Biochemist: The target is an acyl carrier protein from Phyllobacteriaceae: MDPDTARQQIRDKITALAESLGNKADGLGDDDFIPQLDILDSAATMELIMWLEQTYGISIPDDDLTIENFGTINLIAGYVTKNG

The starting design is a 72-residue minibinder: STEEEMRRLLELLPYALKYLRENAGEEEDVEEGLEAIVEAVVRAAEQYTPDPDRLRRVLRRFLRRRLRRRAA

In silico complex, binder last:
Amino acid sequence: MDPDTARQQIRDKITALAESLGNKADGLGDDDFIPQLDILDSAATMELIMWLEQTYGISIPDDDLTIENFGTINLIAGYVTKNG
Amino acid sequence: STEEEMRRLLELLPYALKYLRENAGEEEDVEEGLEAIVEAVVRAAEQYTPDPDRLRRVLRRFLRRRLRRRAA
Repeated sequence: MDPDTARQQIRDKITALAESLGNKADGLGDDDFIPQLDILDSAATMELIMWLEQTYGISIPDDDLTIENFGTINLIAGYVTKNG
Repeated sequence: STEEEMRRLLELLPYALKYLRENAGEEEDVEEGLEAIVEAVVRAAEQYTPDPDRLRRVLRRFLRRRLRRRAA
């Protein structure tokens, strides 16, 4: 899969999740550390993880569920294109 | 903070799931354990989440989905 396409899909999903919480994700950069931005809560983060698995056909091992692996758009896109 | 809450939850999940899987020989106990974990997490997070009922529903779905996985 094209990494730029994955980045855009992931950005769109994060934006939708943030907006459902009343937050804005305007100008979210590919290397911005999302947990520090306070735009998603824990529920939305779990929704994102489940969405990633469904969308990219992957199963993320429990031990890989860390903010260091999924804290930025680039990290998420790298993870799903490497493992998808 | 949201980052700290998210980090703690994600760090807890592998241990919670391992515990529930190791007790899988009694399916009723697995479900009781799952609900206990869900309620504990929701209680700890309720002052930081605007929607505790959503957190409860999403966490329950998340844990159940992962518990249905089989090791290859």

How does it sit?

Structural biologist: Its first and third helices cover a hydrophobic patch around target M46, I49, M50 and L65, while its arginines pair with surrounding acidic residues. All structures and outcomes here are computed, with effects inferred by comparing predicted interfaces rather than measured.

Biochemist: Binder L10 rests on target L65 and T66. Is L10F a good or bad idea for binding?

Structural biologist: Neither, really. Predicted binding holds steady, so we keep the starting design. The ring reaches target T45, M46 and I49 but leaves T66, perhaps an even trade.

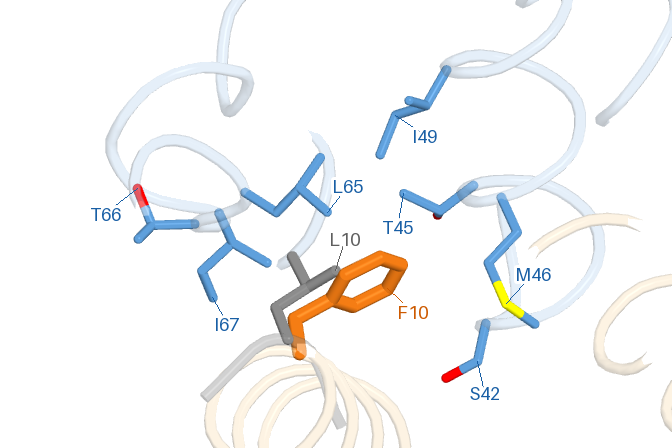
L10F near target T45, M46, I49 and L65, with the old side chain gray, the new one orange and target residues blue. Dashes in these pictures mark polar contacts in a single prediction; the text counts only contacts that most of the models share.

Biochemist: Binder E3 touches target F33, P35 and I67. Binder R66 pairs with target E53 and D62 and hydrogen-bonds to the I60 backbone. Does E3L with R66F weaken or strengthen binding?

Structural biologist: It weakens predicted binding greatly. L3 shifts to target P35 and Q36, while F66 lies against E53 and L65 without arginine's polar bonds. An uncharged ring probably suits that acidic spot poorly, though either substitution could contribute.

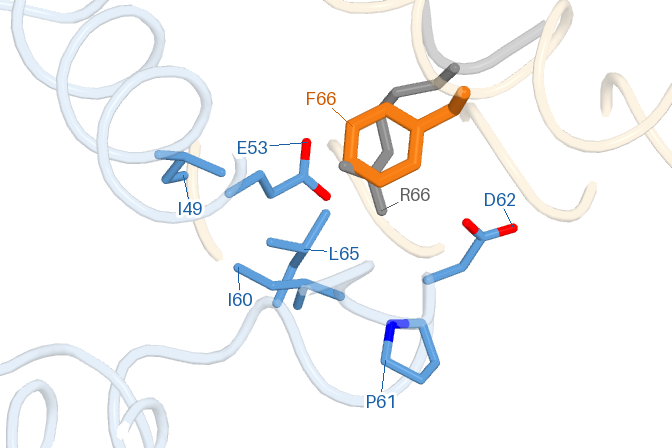
R66F near target E53, I60, D62 and L65.

Biochemist: Binder V58 sits against target A43, M46 and E47. Evaluate V58A with R66Q, again replacing that salt-bridging arginine: better, worse or equivalent?

Structural biologist: A worse binder, as modelled. A58 retains only target A43, and Q66 just grazes E53 and I60. Lost packing and lost charge are both plausible causes.

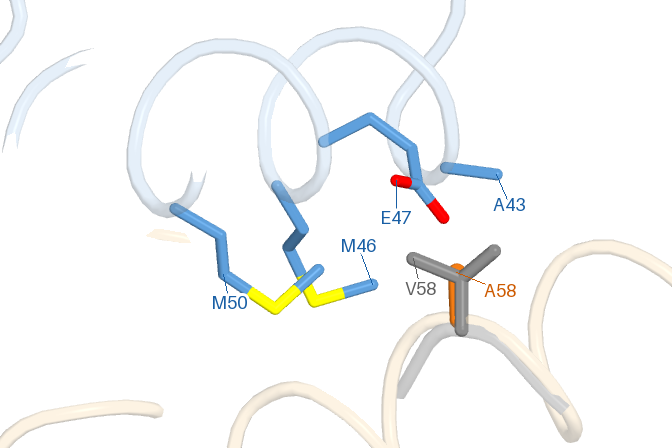
V58A near target A43, M46 and E47.

Biochemist: Binder R7 touches target I67 and pairs with E68, while binder L59 contacts target M46. R7W with L59K: good idea or bad?

Structural biologist: Bad; predicted binding drops sharply. The candidate has no reliable docked position, so contacts can't explain it. Lysine beside a hydrophobic patch may be costly, but so may the tryptophan.

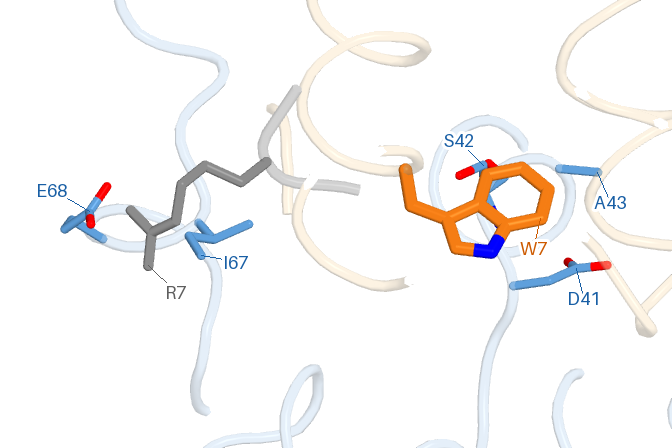
R7W, overlaid on the earlier design's pose, near target I67 and E68.

Biochemist: Binder F62 covers target M46, I49, M50 and L65. Binder R69 touches target S59 and bonds to E53 and the I60 backbone. Does F62H with R69M weaken or strengthen binding?

Structural biologist: Weakens it considerably, in the prediction. H62 loses target L65, and M69 keeps only S59. A more polar ring on the greasy patch and a missing salt bridge could both hurt.

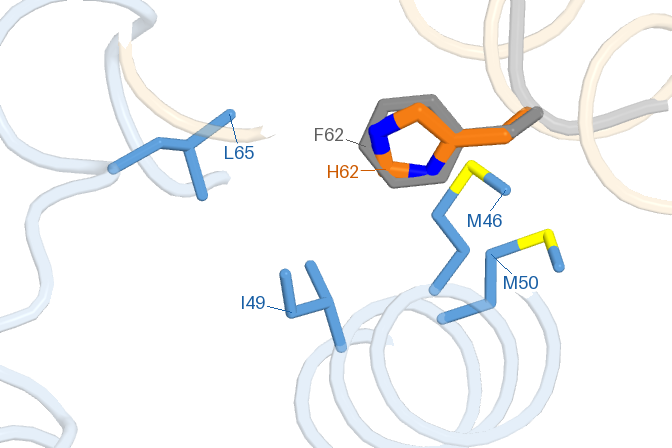
F62H near target M46, I49, M50 and L65.

Biochemist: Binder M6 lies against target P35, D41, T45 and I67, and binder P14 against target D62. How do you rate M6Q with P14R?

Structural biologist: A better predicted binder, and it becomes the current lead. Q6 hydrogen-bonds to target T45 and the L40 backbone. R14 spans target D62, D63 and L65, bonding to the L65 backbone. These bonds may help, as may removing a helical proline, but I can't divide the credit.

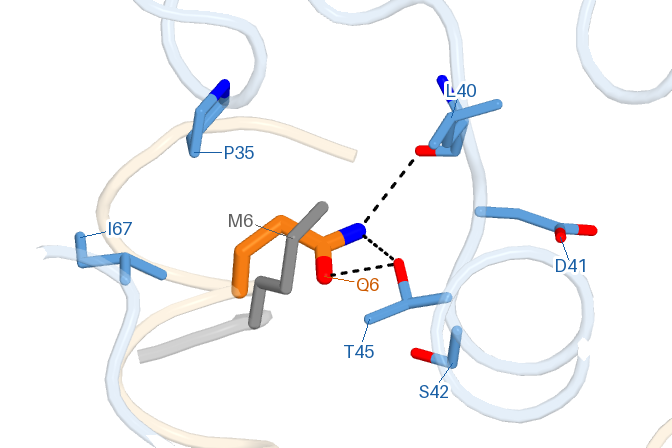
M6Q near target P35, L40 and T45.

Biochemist: In the current lead, binder V58 still contacts target A43, M46 and E47. Is V58L a good idea?

Structural biologist: A bad one; predicted binding falls. Leucine exchanges target M46 for M50, and binder Q6 loses its bond to target T45. Its shape may nudge the helices out of place.

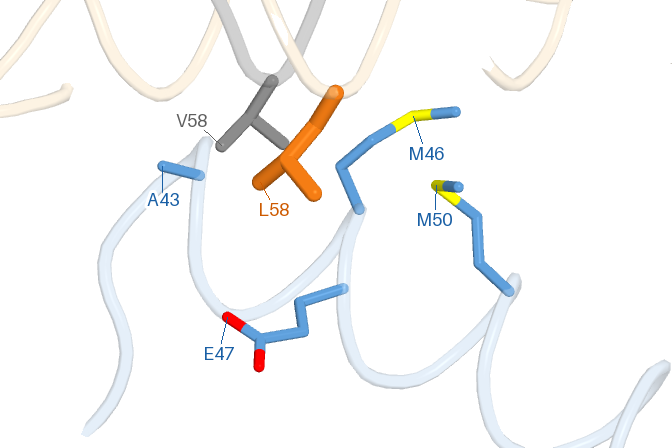
V58L near target A43, M46, E47 and M50.

Biochemist: Binder T2 bonds through its backbone to target D38, binder L10 touches target L65, T66 and I67, and binder R61 touches target M50. Do T2G, L10F and R61E together weaken or strengthen binding?

Structural biologist: They strengthen it computationally, and all carry forward. F10 adds target T45, E61 stays on M50, and G2 only skims P35 and D38. Fuller packing might help, but L10F alone was neutral earlier, so the cause is uncertain.

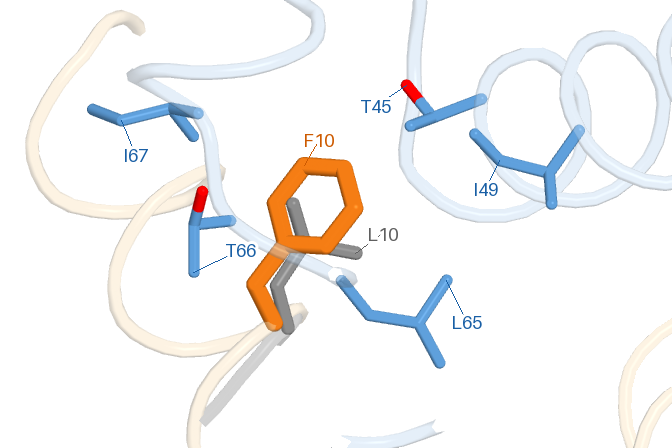
L10F near target T45, L65, T66 and I67.

Biochemist: Evaluate V58L on this background, where the valine has the same target neighbors.

Structural biologist: A far worse binder, by prediction. Leucine again trades target M46 for M50, and binder R54 loses its salt bridge to target D41. The disturbance seems to spread beyond the substitution.

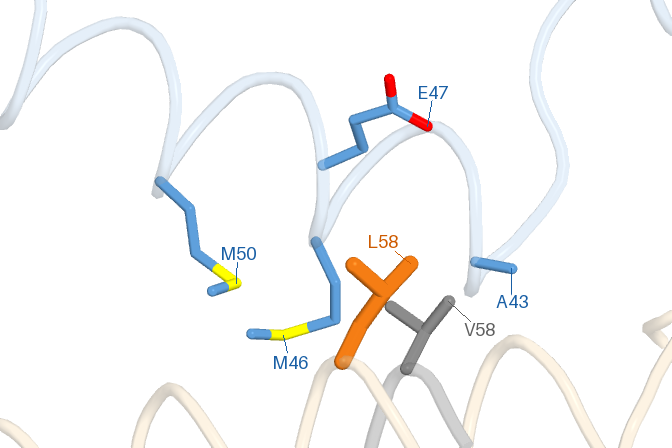
V58L near target A43, M46, E47 and M50.

Biochemist: Binder A45, in the second helix, has no lasting target contact. A45L: good idea or bad?

Structural biologist: Good; predicted affinity rises, making this the current lead. The leucine only brushes target S42, but binder E5 now hydrogen-bonds to that serine and binder L9 reaches target M46. The benefit may be indirect, through settling the first helix.

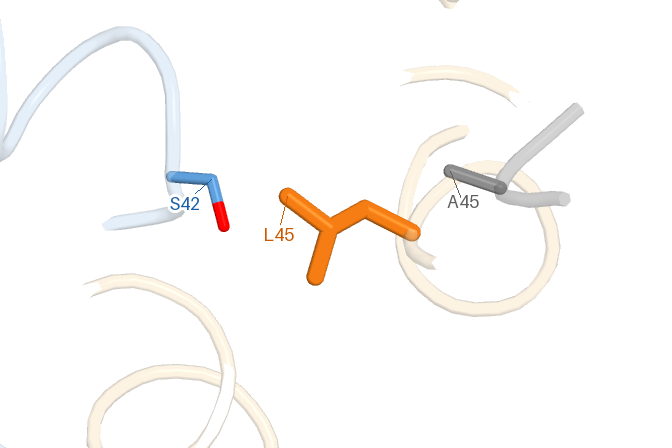
A45L near target S42.

Biochemist: Binder R7 still meets target I67 and E68, while binder L12 and G33 make no consistent target contact. Do R7E, L12G and G33A weaken or strengthen binding?

Structural biologist: Neither; it's steady in the model, and the current lead stays. E7 keeps target I67 but loses the E68 salt bridge, and the other two remain uninvolved. That bridge looks dispensable, unless new packing by binder F10 compensates.

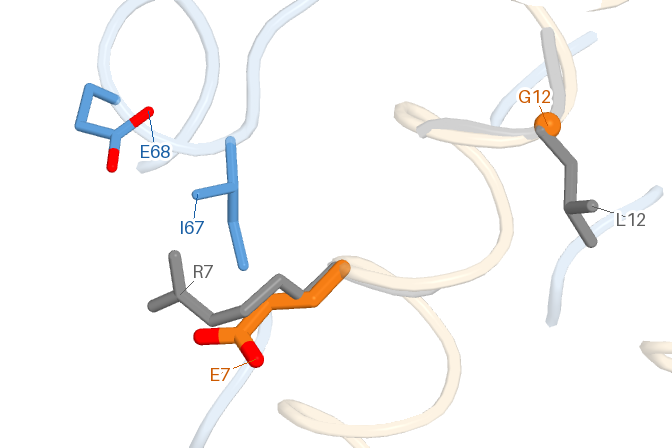
R7E and L12G, with target I67 and E68.

Biochemist: Binder L17 touches target D62. Evaluate L17I with R7E and V58L, replacing the arginine on target E68 and the valine on M46.

Structural biologist: Worse, as predicted. I17 keeps target D62, E7 scarcely reaches I67, and L58 holds only A43. Given its history, V58L is the likeliest cause, though it isn't isolated here.

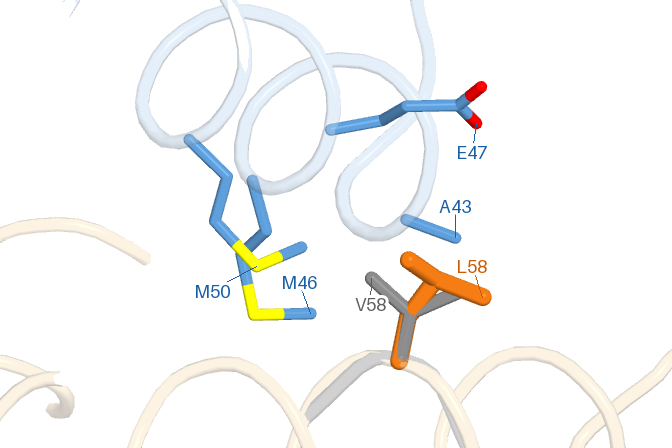
V58L near target A43, M46 and E47.

Biochemist: Binder V58 and F62 share target M46, while binder L67 has no regular target contact. Are V58A, F62Y and L67A a good idea?

Structural biologist: No, predicted binding drops steeply. A58 hardly reaches its neighbors, Y62 loses target I49 and L65, and A67 stays uninvolved. Thinner central packing is a likely reason, though the binder's own fold could also suffer.

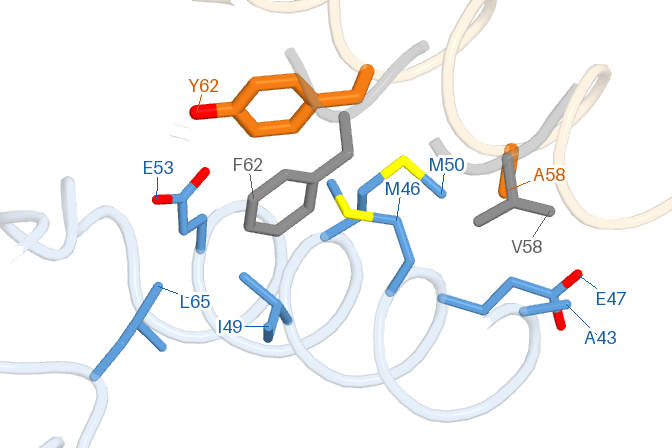
F62Y and V58A near target A43, M46, I49, M50 and L65.

Biochemist: Binder R66 still bonds to target E53, D62 and the I60 backbone. Does R66K weaken or strengthen binding?

Structural biologist: Neither; predicted binding is about level, so arginine stays. Lysine loses target D62 but keeps E53 and I60, suggesting that a positive charge reaching those is enough.

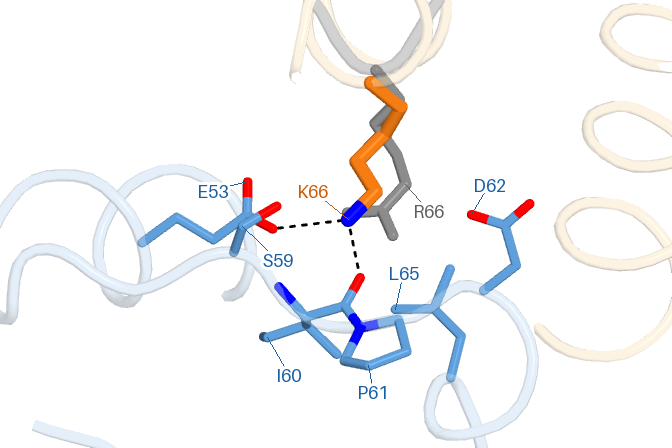
R66K near target E53, I60 and D62.

Biochemist: Binder E3 touches target F33 and P35, binder E5 bonds to target S42, and binder R69 meets target E53 and S59. What about E3W, E5S and R69T?

Structural biologist: The candidate is a worse binder in the model. W3 adds target Q36, but S5 loses the S42 hydrogen bonds and T69 loses contact. The shorter side chains probably give up more than tryptophan adds.

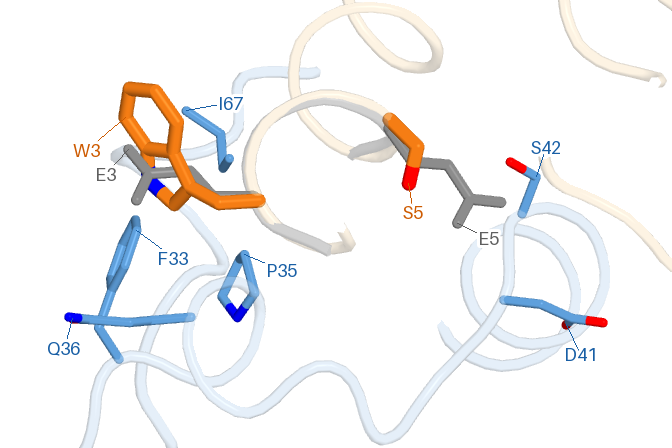
E3W and E5S near target F33, P35, Q36 and S42.

Biochemist: Back to binder V58, against target A43, M46 and E47. V58F: good idea or bad?

Structural biologist: Neither. Predicted binding holds, and valine stays. The ring keeps target A43 and E47 but loses M46. So neither bulk nor losing M46 alone explains leucine's results, and the contacts leave that difference unresolved.

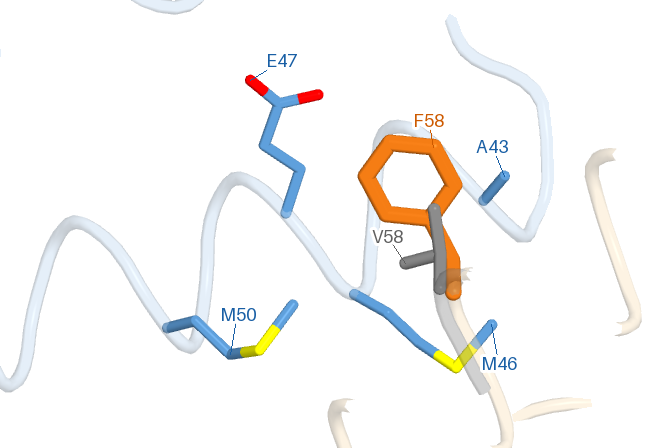
V58F near target A43, M46 and E47.

Biochemist: Which design is best overall?

Structural biologist: The one carrying T2G, M6Q, L10F, P14R, A45L and R61E, with a confidently modelled interface and far better predicted binding than the start: SGEEEQRRLFELLRYALKYLRENAGEEEDVEEGLEAIVEAVVRALEQYTPDPDRLRRVLREFLRRRLRRRAA

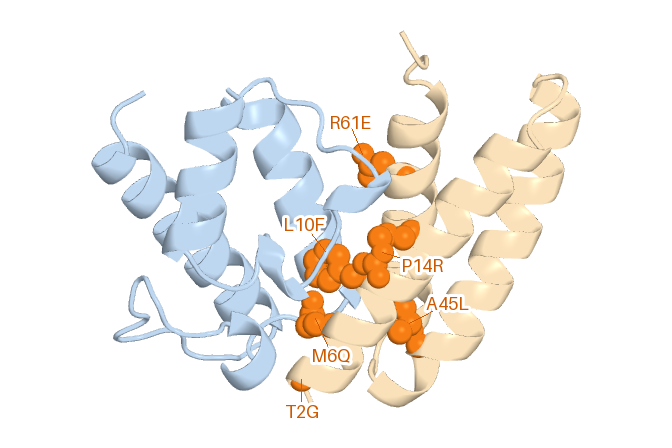
The final complex, with the target pale blue, the binder pale orange and side chains that differ from the start as orange spheres.

Biochemist: What does this target want from a binder?

Structural biologist: The predictions favor a hydrophobic center, with binder F62, V58 and L59 around target M46, and F10 or L10 on target L65. Around it, they favor hydrogen bonds from binder E5, Q6 and R14, arginine or lysine at binder 66, and R69 facing target E53. Leucine at binder 45 appears to support the interface indirectly.

They disfavor leucine at binder 58, although phenylalanine is tolerated. With less certainty, because these came in combinations, they also argue against alanine at 58, lysine at 59, more polar rings at 62, and uncharged residues at 66 or 69.